# Editing an antibody Fv against an Actinomyces AMP-binding enzyme domain

The target is the AMP-binding enzyme C-terminal domain-containing protein from Actinomyces.

Target sequence: MQWIRRRDSLVKVRGHRISTLEVRFAVEACPEVIGCVIDVVGAEVDAAEMVAYIAVVDGFNDLGSIQSFVSSELPEYMLPDRWVIVDDFPLNSNGKYDLRLLRSF

Starting Fv, numbered sequentially along each chain: VH: EVQLQQSGAELVRPGSSVKISCKGSGYTFTYRWMNWVKQRPGQGLEWIGQIHPGDGTTNYNGKFKGKATLTADKSSSTAYMQLSSLTSEDSAVYFCASQGESGYGILAFWGQGTSVTVSS VL: DIVLTQSPASLTVSLGQRATISCRASESFIDDGVYALHWYQQKPGQPPKLLIYRVSRLQSGIPARFSGSGSRTDFTLTINPVEADDVATYYCQQYNDGTVTFGGGTKLEIK

In silico complex, binder last:
Amino acid sequence: MQWIRRRDSLVKVRGHRISTLEVRFAVEACPEVIGCVIDVVGAEVDAAEMVAYIAVVDGFNDLGSIQSFVSSELPEYMLPDRWVIVDDFPLNSNGKYDLRLLRSF
Amino acid sequence: EVQLQQSGAELVRPGSSVKISCKGSGYTFTYRWMNWVKQRPGQGLEWIGQIHPGDGTTNYNGKFKGKATLTADKSSSTAYMQLSSLTSEDSAVYFCASQGESGYGILAFWGQGTSVTVSS
Amino acid sequence: DIVLTQSPASLTVSLGQRATISCRASESFIDDGVYALHWYQQKPGQPPKLLIYRVSRLQSGIPARFSGSGSRTDFTLTINPVEADDVATYYCQQYNDGTVTFGGGTKLEIK
């Protein structure tokens, strides 16, 4: 049995220690969300920004309903600062989401 | 609408090679892994390998190393699989399948299949 | 490589009843909190069709009577209620570290 989810999911944002995995799971609990990457920019400083990159089912464009659902599940300090709907969610050659390309959007 | 269109059926002789194609449309071809799957008549699904068209990276099922060669042409959004040194065991339907936006090896979109028949 | 063993190999149920299909992995393959375990339906002469991804997430356009569950090495596809259109072969599939494997398949028939 192998469980490898540790430490790399903990970041400091706005003076709080936050699990990006917990944030991702809350976002993915929305049935319209089919992919999610949580990115934190400037994690070494108190002004760190949390970004949610999401892929959604075709034809869905009601970001507000996703944000409302997540805000009902998480405390305010865990909420992403910025949300990006990605029309075509890239994978890298290692089989993970291509965060470098996502950041360029 | 994502679509994968495969080349037509092939009737080939033992010992020869065949190259089949899979043209992707409705998505960014270079963003997603293209997978190839073999199915012999009345048999299950067998993964051959995958290619990332963005940089040409491949992963193969070890059983198919030396049998299958995967390539991709970005400009035509077309993936190719070449099968070499054909035997009757290579007679099968071959599917291409593209990963969806969710990643994690999810084969969300499938081509119609290409039948390869190896006969004397 | 991870081996997926499906059971049963074939299954006969009555219309309106529950069908349960098992997929067991030779070892756990959790990565970043996710089991990359997916379920497909295949009818004769057709390509496979994705039903369930990442254990329990329903693919768009698939009826809610399909559901998935499981963790570690034991995973289940449930069809409830079974309808005539569900006559097919069902496959589980895993992904781990760039490698895909399929289960052997389960044929569903209706009596």

All structures and binding outcomes here are computed predictions, not measurements.

## The VH and VL loops around the target

Does VH D55Y give this binder better affinity than the starting sequence has?

Result: No, predicted affinity is far poorer. In CDR-H2, D55 hydrogen-bonds to target S93, whereas the tyrosine candidate cannot be placed reliably on the target. A bulky ring may fit badly against this loop.

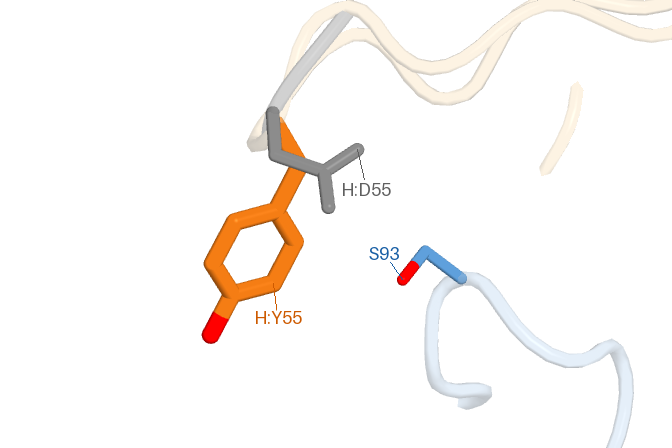
VH D55Y, overlaid on the parent pose near target S93, with the old side chain gray, the new one orange and target residues blue. Throughout, dashed lines are the polar contacts of just the one model drawn; a bond that most other predictions lack is treated as absent in the text.

Is VL Y95N worth making?

Result: Not for binding; no change is expected. This CDR-L3 tyrosine only grazes target N94 and G95, so little seems lost when asparagine makes no lasting contact.

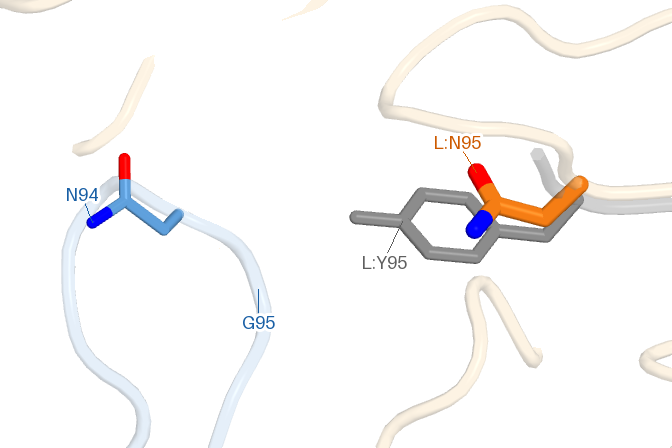
VL Y95N beside target N94 and G95.

Is this binder improved by VH Y104P with VL R57Y?

Result: It appears not; predicted binding worsens sharply, leaving no dependable pose. In the parent sequence, Y104 in CDR-H3 hydrogen-bonds to target R24, and R57 in CDR-L2 to the backbone of target E28 and V33. Proline has no hydroxyl and tyrosine lacks arginine's multiple donors, so either edit could be responsible.

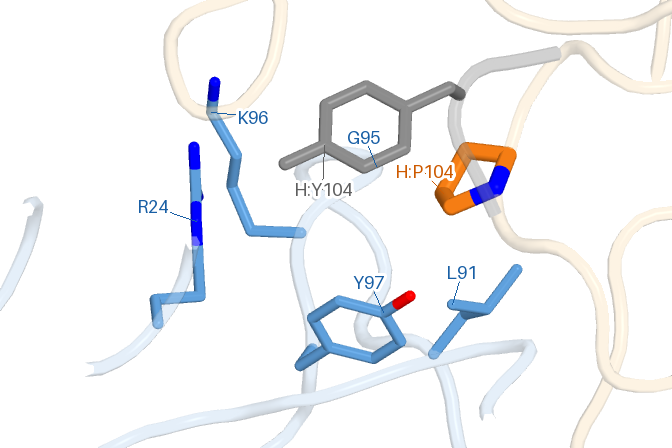
VH Y104P, overlaid on the parent pose near target R24, G95 and K96.

Do VH Y27F, R32Q and W33G, with VL Y53R, make this binder stickier?

Result: No, it is modelled as about equally sticky. In CDR-H1, position 27 still just brushes target D88, but Q32 loses the salt bridge to it, and G33 gives up tryptophan's contacts with target L91 through S93. New hydrogen bonds may compensate, including one from framework VL R53 to the backbone of target I34.

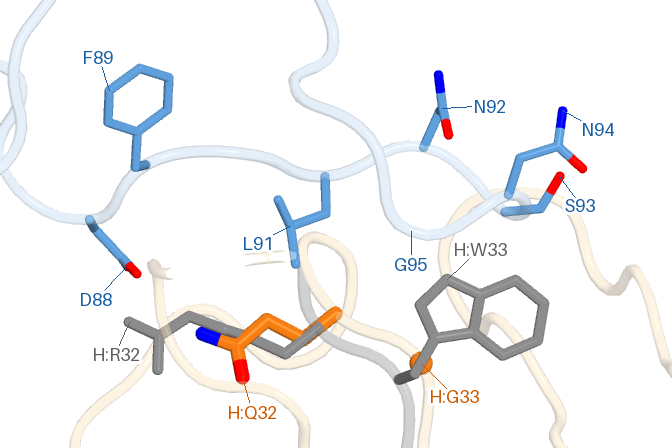
VH W33G and R32Q near target D88, L91, N92 and S93.

How does a candidate with VH E101I and Y104F, plus VL D31A and V34M, stack up against the parent sequence?

Result: Far behind it in predicted binding, with no trustworthy pose. VL V34 hardly meets the target, but the other edits remove polar groups that do: VH E101 bonds to the backbone of target F89, VH Y104 to target R24, and VL D31 pairs with target K96. These losses plausibly add up.

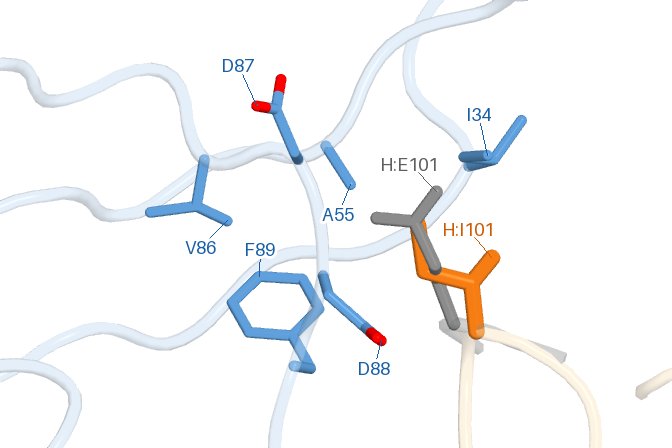
VH E101I near target I34, A55, D88 and F89.

## The VH contacts with target D88 through S93

Does VH Q99E give this binder better affinity than the parent sequence has?

Result: Yes, better affinity is predicted, and this candidate becomes the parent sequence. Both side chains at this CDR-H3 position rest against target L91, so the local contact does not explain the gain. The effect may be indirect: VL D32 switches its salt bridge from target R24 to K96, and VL V34 settles against target F25.

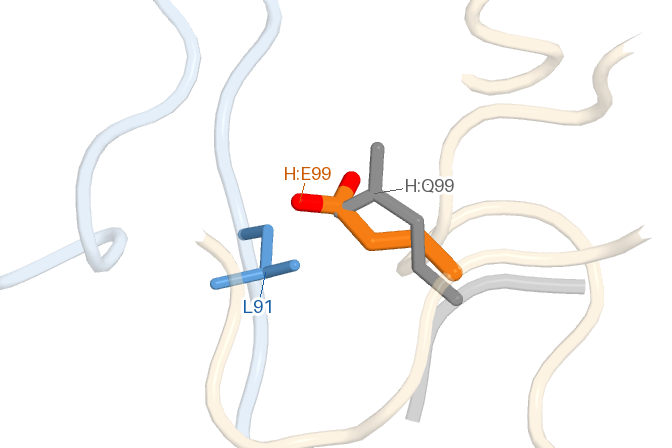
VH Q99E beside target L91.

Are VH E101D and A108G worth making together?

Result: Probably not; binding is predicted to fall. The shorter D101 still touches target F89 but loses the hydrogen bond to its backbone, while staying near the like-charged target D88. Position 108 has no stable contact either way. The VL contacts just gained also revert, which may contribute.

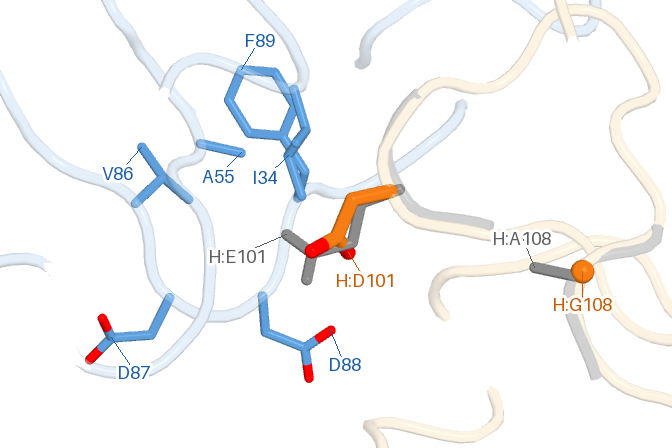
VH E101D and A108G, with target A55, D88 and F89.

Is this binder improved by VH W33N with VH E101D?

Result: It appears so; predicted binding rises, and both edits carry forward. N33 hydrogen-bonds to the backbone of target S93, where tryptophan bonded to that of N92. D101 loses its contacts with target F89, but VH Y104 and VL Y95 gain bonds to the backbone of target G95 and N94, respectively. A smaller polar residue at 33 may let this target loop sit closer, though neither edit is tested alone.

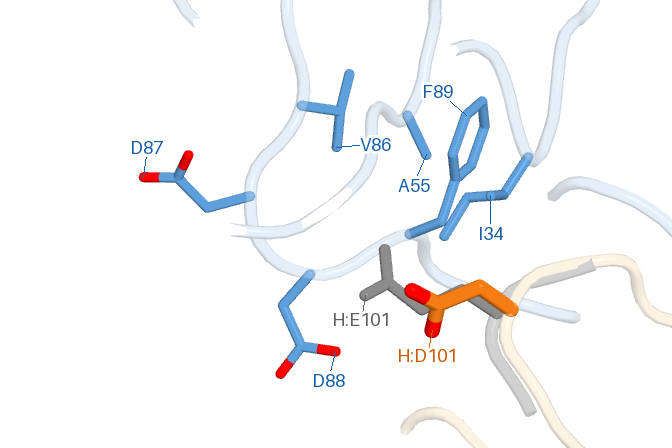
VH E101D near target A55, D88 and F89.

## CDR-H3 and its neighboring loops

Do VH Y104Q and VL G33T make this binder stickier?

Result: No, it is predicted to be much less sticky. Q104 keeps the backbone bond to target G95 but loses tyrosine's hydrogen bond to target R24. In CDR-L1, T33 grazes target R6 where glycine grazed F25. Losing the tyrosine may be costly, and replacing a flexible glycine could add strain.

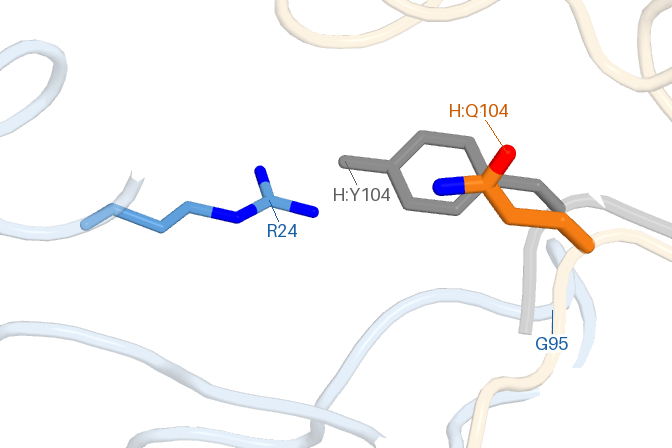
VH Y104Q with target R24 and G95.

How does a candidate with VH T28S and Y104S stack up against the parent sequence?

Result: Behind it in modelled binding. In CDR-H1, S28 preserves both of threonine's hydrogen bonds to target D88. S104 keeps the backbone bond to target G95 but no longer reaches R24, making it the likelier cause.

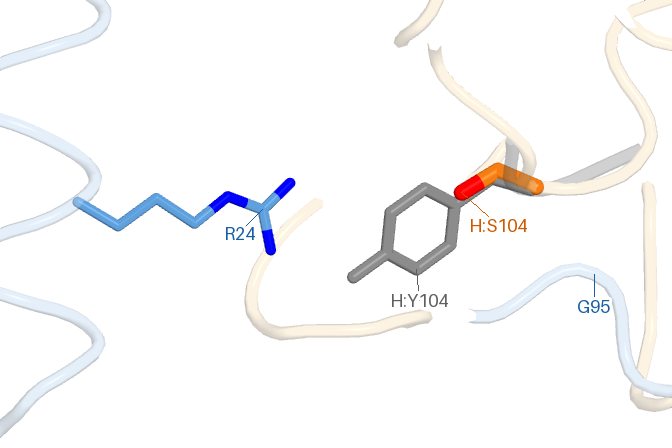
VH Y104S with target R24 and G95.

Do VH Y31H and S102I give this binder better affinity than the parent sequence has?

Result: No, computed affinity is far poorer. In CDR-H1, the smaller H31 retains contact with target P90 and the backbone bond to L91, but loses packing against D88 and L101. I102 lies against target I34 instead of hydrogen-bonding to its backbone. Lost aromatic coverage or crowding at 102 could explain the drop.

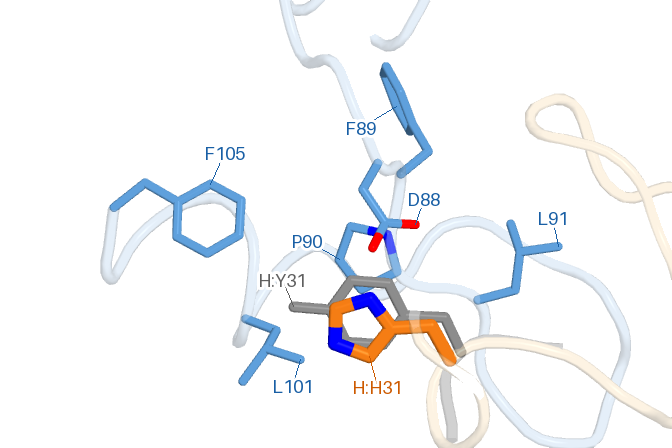
VH Y31H near target D88, P90, L91 and L101.

Are VH E99Q and S102A worth making together?

Result: Not for binding; about the same strength is expected. Q99 touches target L91 just as glutamate does. A102 trades serine's hydrogen bond to target I34 for packing and keeps its backbone bond to target Y97. The hydroxyl seems dispensable, although opposing effects of the two edits could cancel.

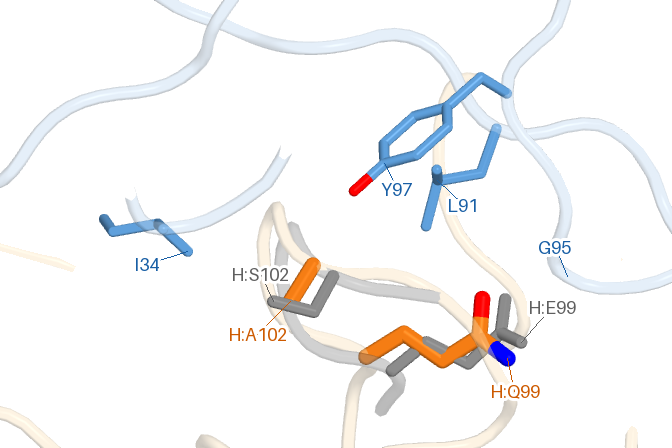
VH S102A and E99Q near target I34, L91 and Y97.

Is this binder improved by VH T57F, E99D, G103R and Y104M?

Result: It appears not; predicted binding worsens greatly, and no reliable pose emerges. In the parent sequence, T57 rests against target S93, E99 against L91, and Y104 bonds to R24 and G95. G103 skims target L91 and G95, where arginine may lack room, but the four effects cannot be separated.

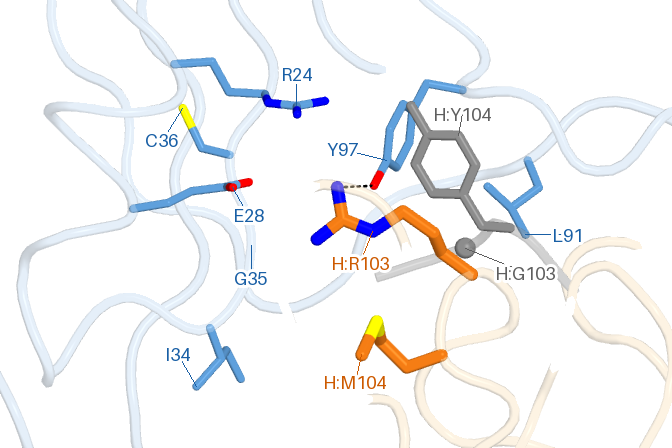
VH G103R and Y104M near target R24, I34, L91 and Y97.

## The VL loops and CDR-H3

Do VH S102A and I106V, with VL V55A and Y95A, make this binder stickier?

Result: Yes, it is predicted to be stickier, and all four edits enter the parent sequence. VH A102 keeps its backbone bond to target Y97 but loses the bond to I34, and VL A95 gives up contact with target N94. The other two positions make no lasting contact. Smaller side chains may let the loops settle: VH D101 now touches target A55 and bonds to the backbone of F89, while VH Q50 bonds to that of S93.

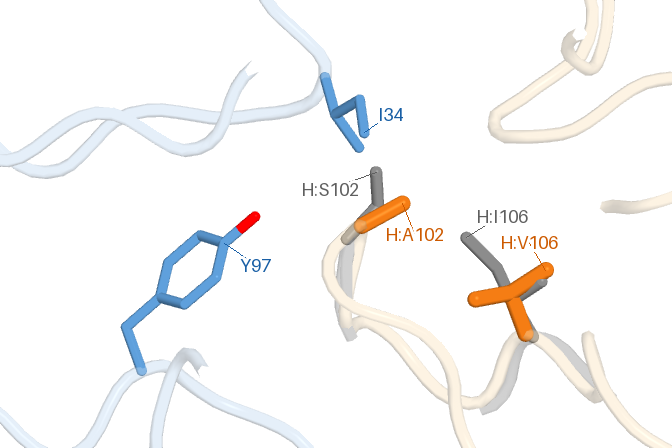
VH S102A and I106V, with target I34 and Y97.

How does a candidate with VH Y104Q and VL D32W, R54W and D97Y stack up against the parent sequence?

Result: Far behind it in predicted binding, without a credible pose. In the current parent, VL D32 forms a salt bridge with target R7, VL R54 with E28, and VL D97 with R5 and K96. Neutral aromatics cannot replace these charge pairs, a likely reason for the fall. The edits also remove the VH Y104 ring, which now lies against target K96.

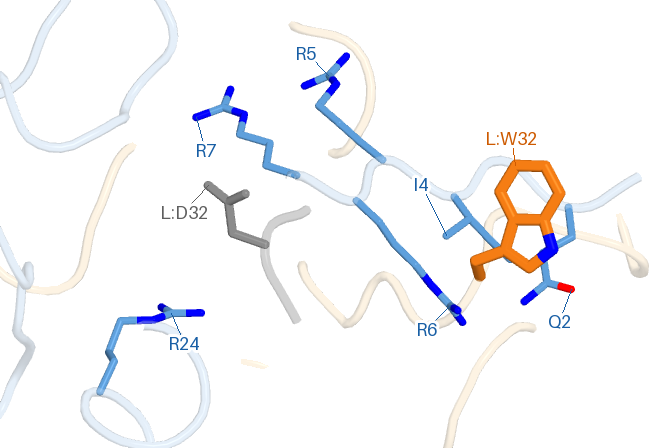
VL D32W, overlaid on the parent pose near target R5, R7 and R24.

Do VH T28D and VL E27Y give this binder better affinity than the parent sequence has?

Result: No, predicted affinity is far poorer. VH D28 loses both hydrogen bonds to target D88, possibly through charge repulsion. VL Y27 touches target M1 instead of bonding to and packing against W3, and other CDR-L1 contacts with target R5 and R7 disappear. Either edit may contribute.

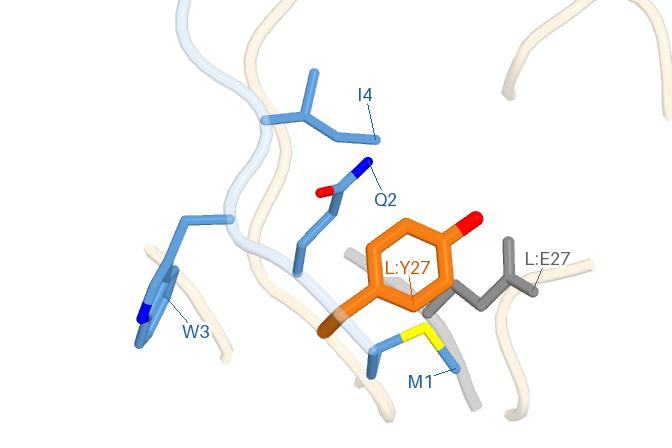
VL E27Y near target M1, Q2 and W3.

## What this target wants from a binder

The best design carries VH W33N, Q99E, E101D, S102A and I106V with VL V55A and Y95A. It has a confidently modelled interface and is predicted to bind far better than the start.

Final Fv: VH: EVQLQQSGAELVRPGSSVKISCKGSGYTFTYRNMNWVKQRPGQGLEWIGQIHPGDGTTNYNGKFKGKATLTADKSSSTAYMQLSSLTSEDSAVYFCASEGDAGYGVLAFWGQGTSVTVSS VL: DIVLTQSPASLTVSLGQRATISCRASESFIDDGVYALHWYQQKPGQPPKLLIYRASRLQSGIPARFSGSGSRTDFTLTINPVEADDVATYYCQQANDGTVTFGGGTKLEIK

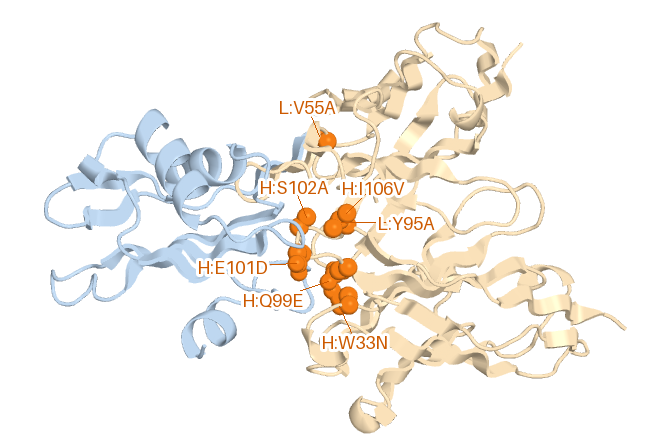
The final complex, with the target pale blue, the binder pale orange and side chains that differ from the start as orange spheres.

Along target D88 through S93, the predictions favor a hydroxyl at VH 28, a broad aromatic at VH 31 and a small polar residue at VH 33, supported by VH R32 and H52. In CDR-H3 they favor an acid at 101, alanine or serine at 102, and tyrosine at 104 beside target G95 and K96. Glutamate at VH 99 helps on its own, though its advantage later is less clear.

On the VL side, they favor complementary charges: D31, D32 and D97 facing target R5, R7 and K96, and R54 facing target E28. VL E27 bonds to target W3, while neighboring CDR-L1 residues pair with the target's N-terminal backbone.

The predictions argue against tyrosine at VH 55, bulk at VH 102 or 103, an acid at VH 28, hydrophobic replacements for the VL charges, and replacing VH Y104, which is changed only in poorer candidates. Apart from VH D55Y, these warnings come from combined edits, so each remains an inference.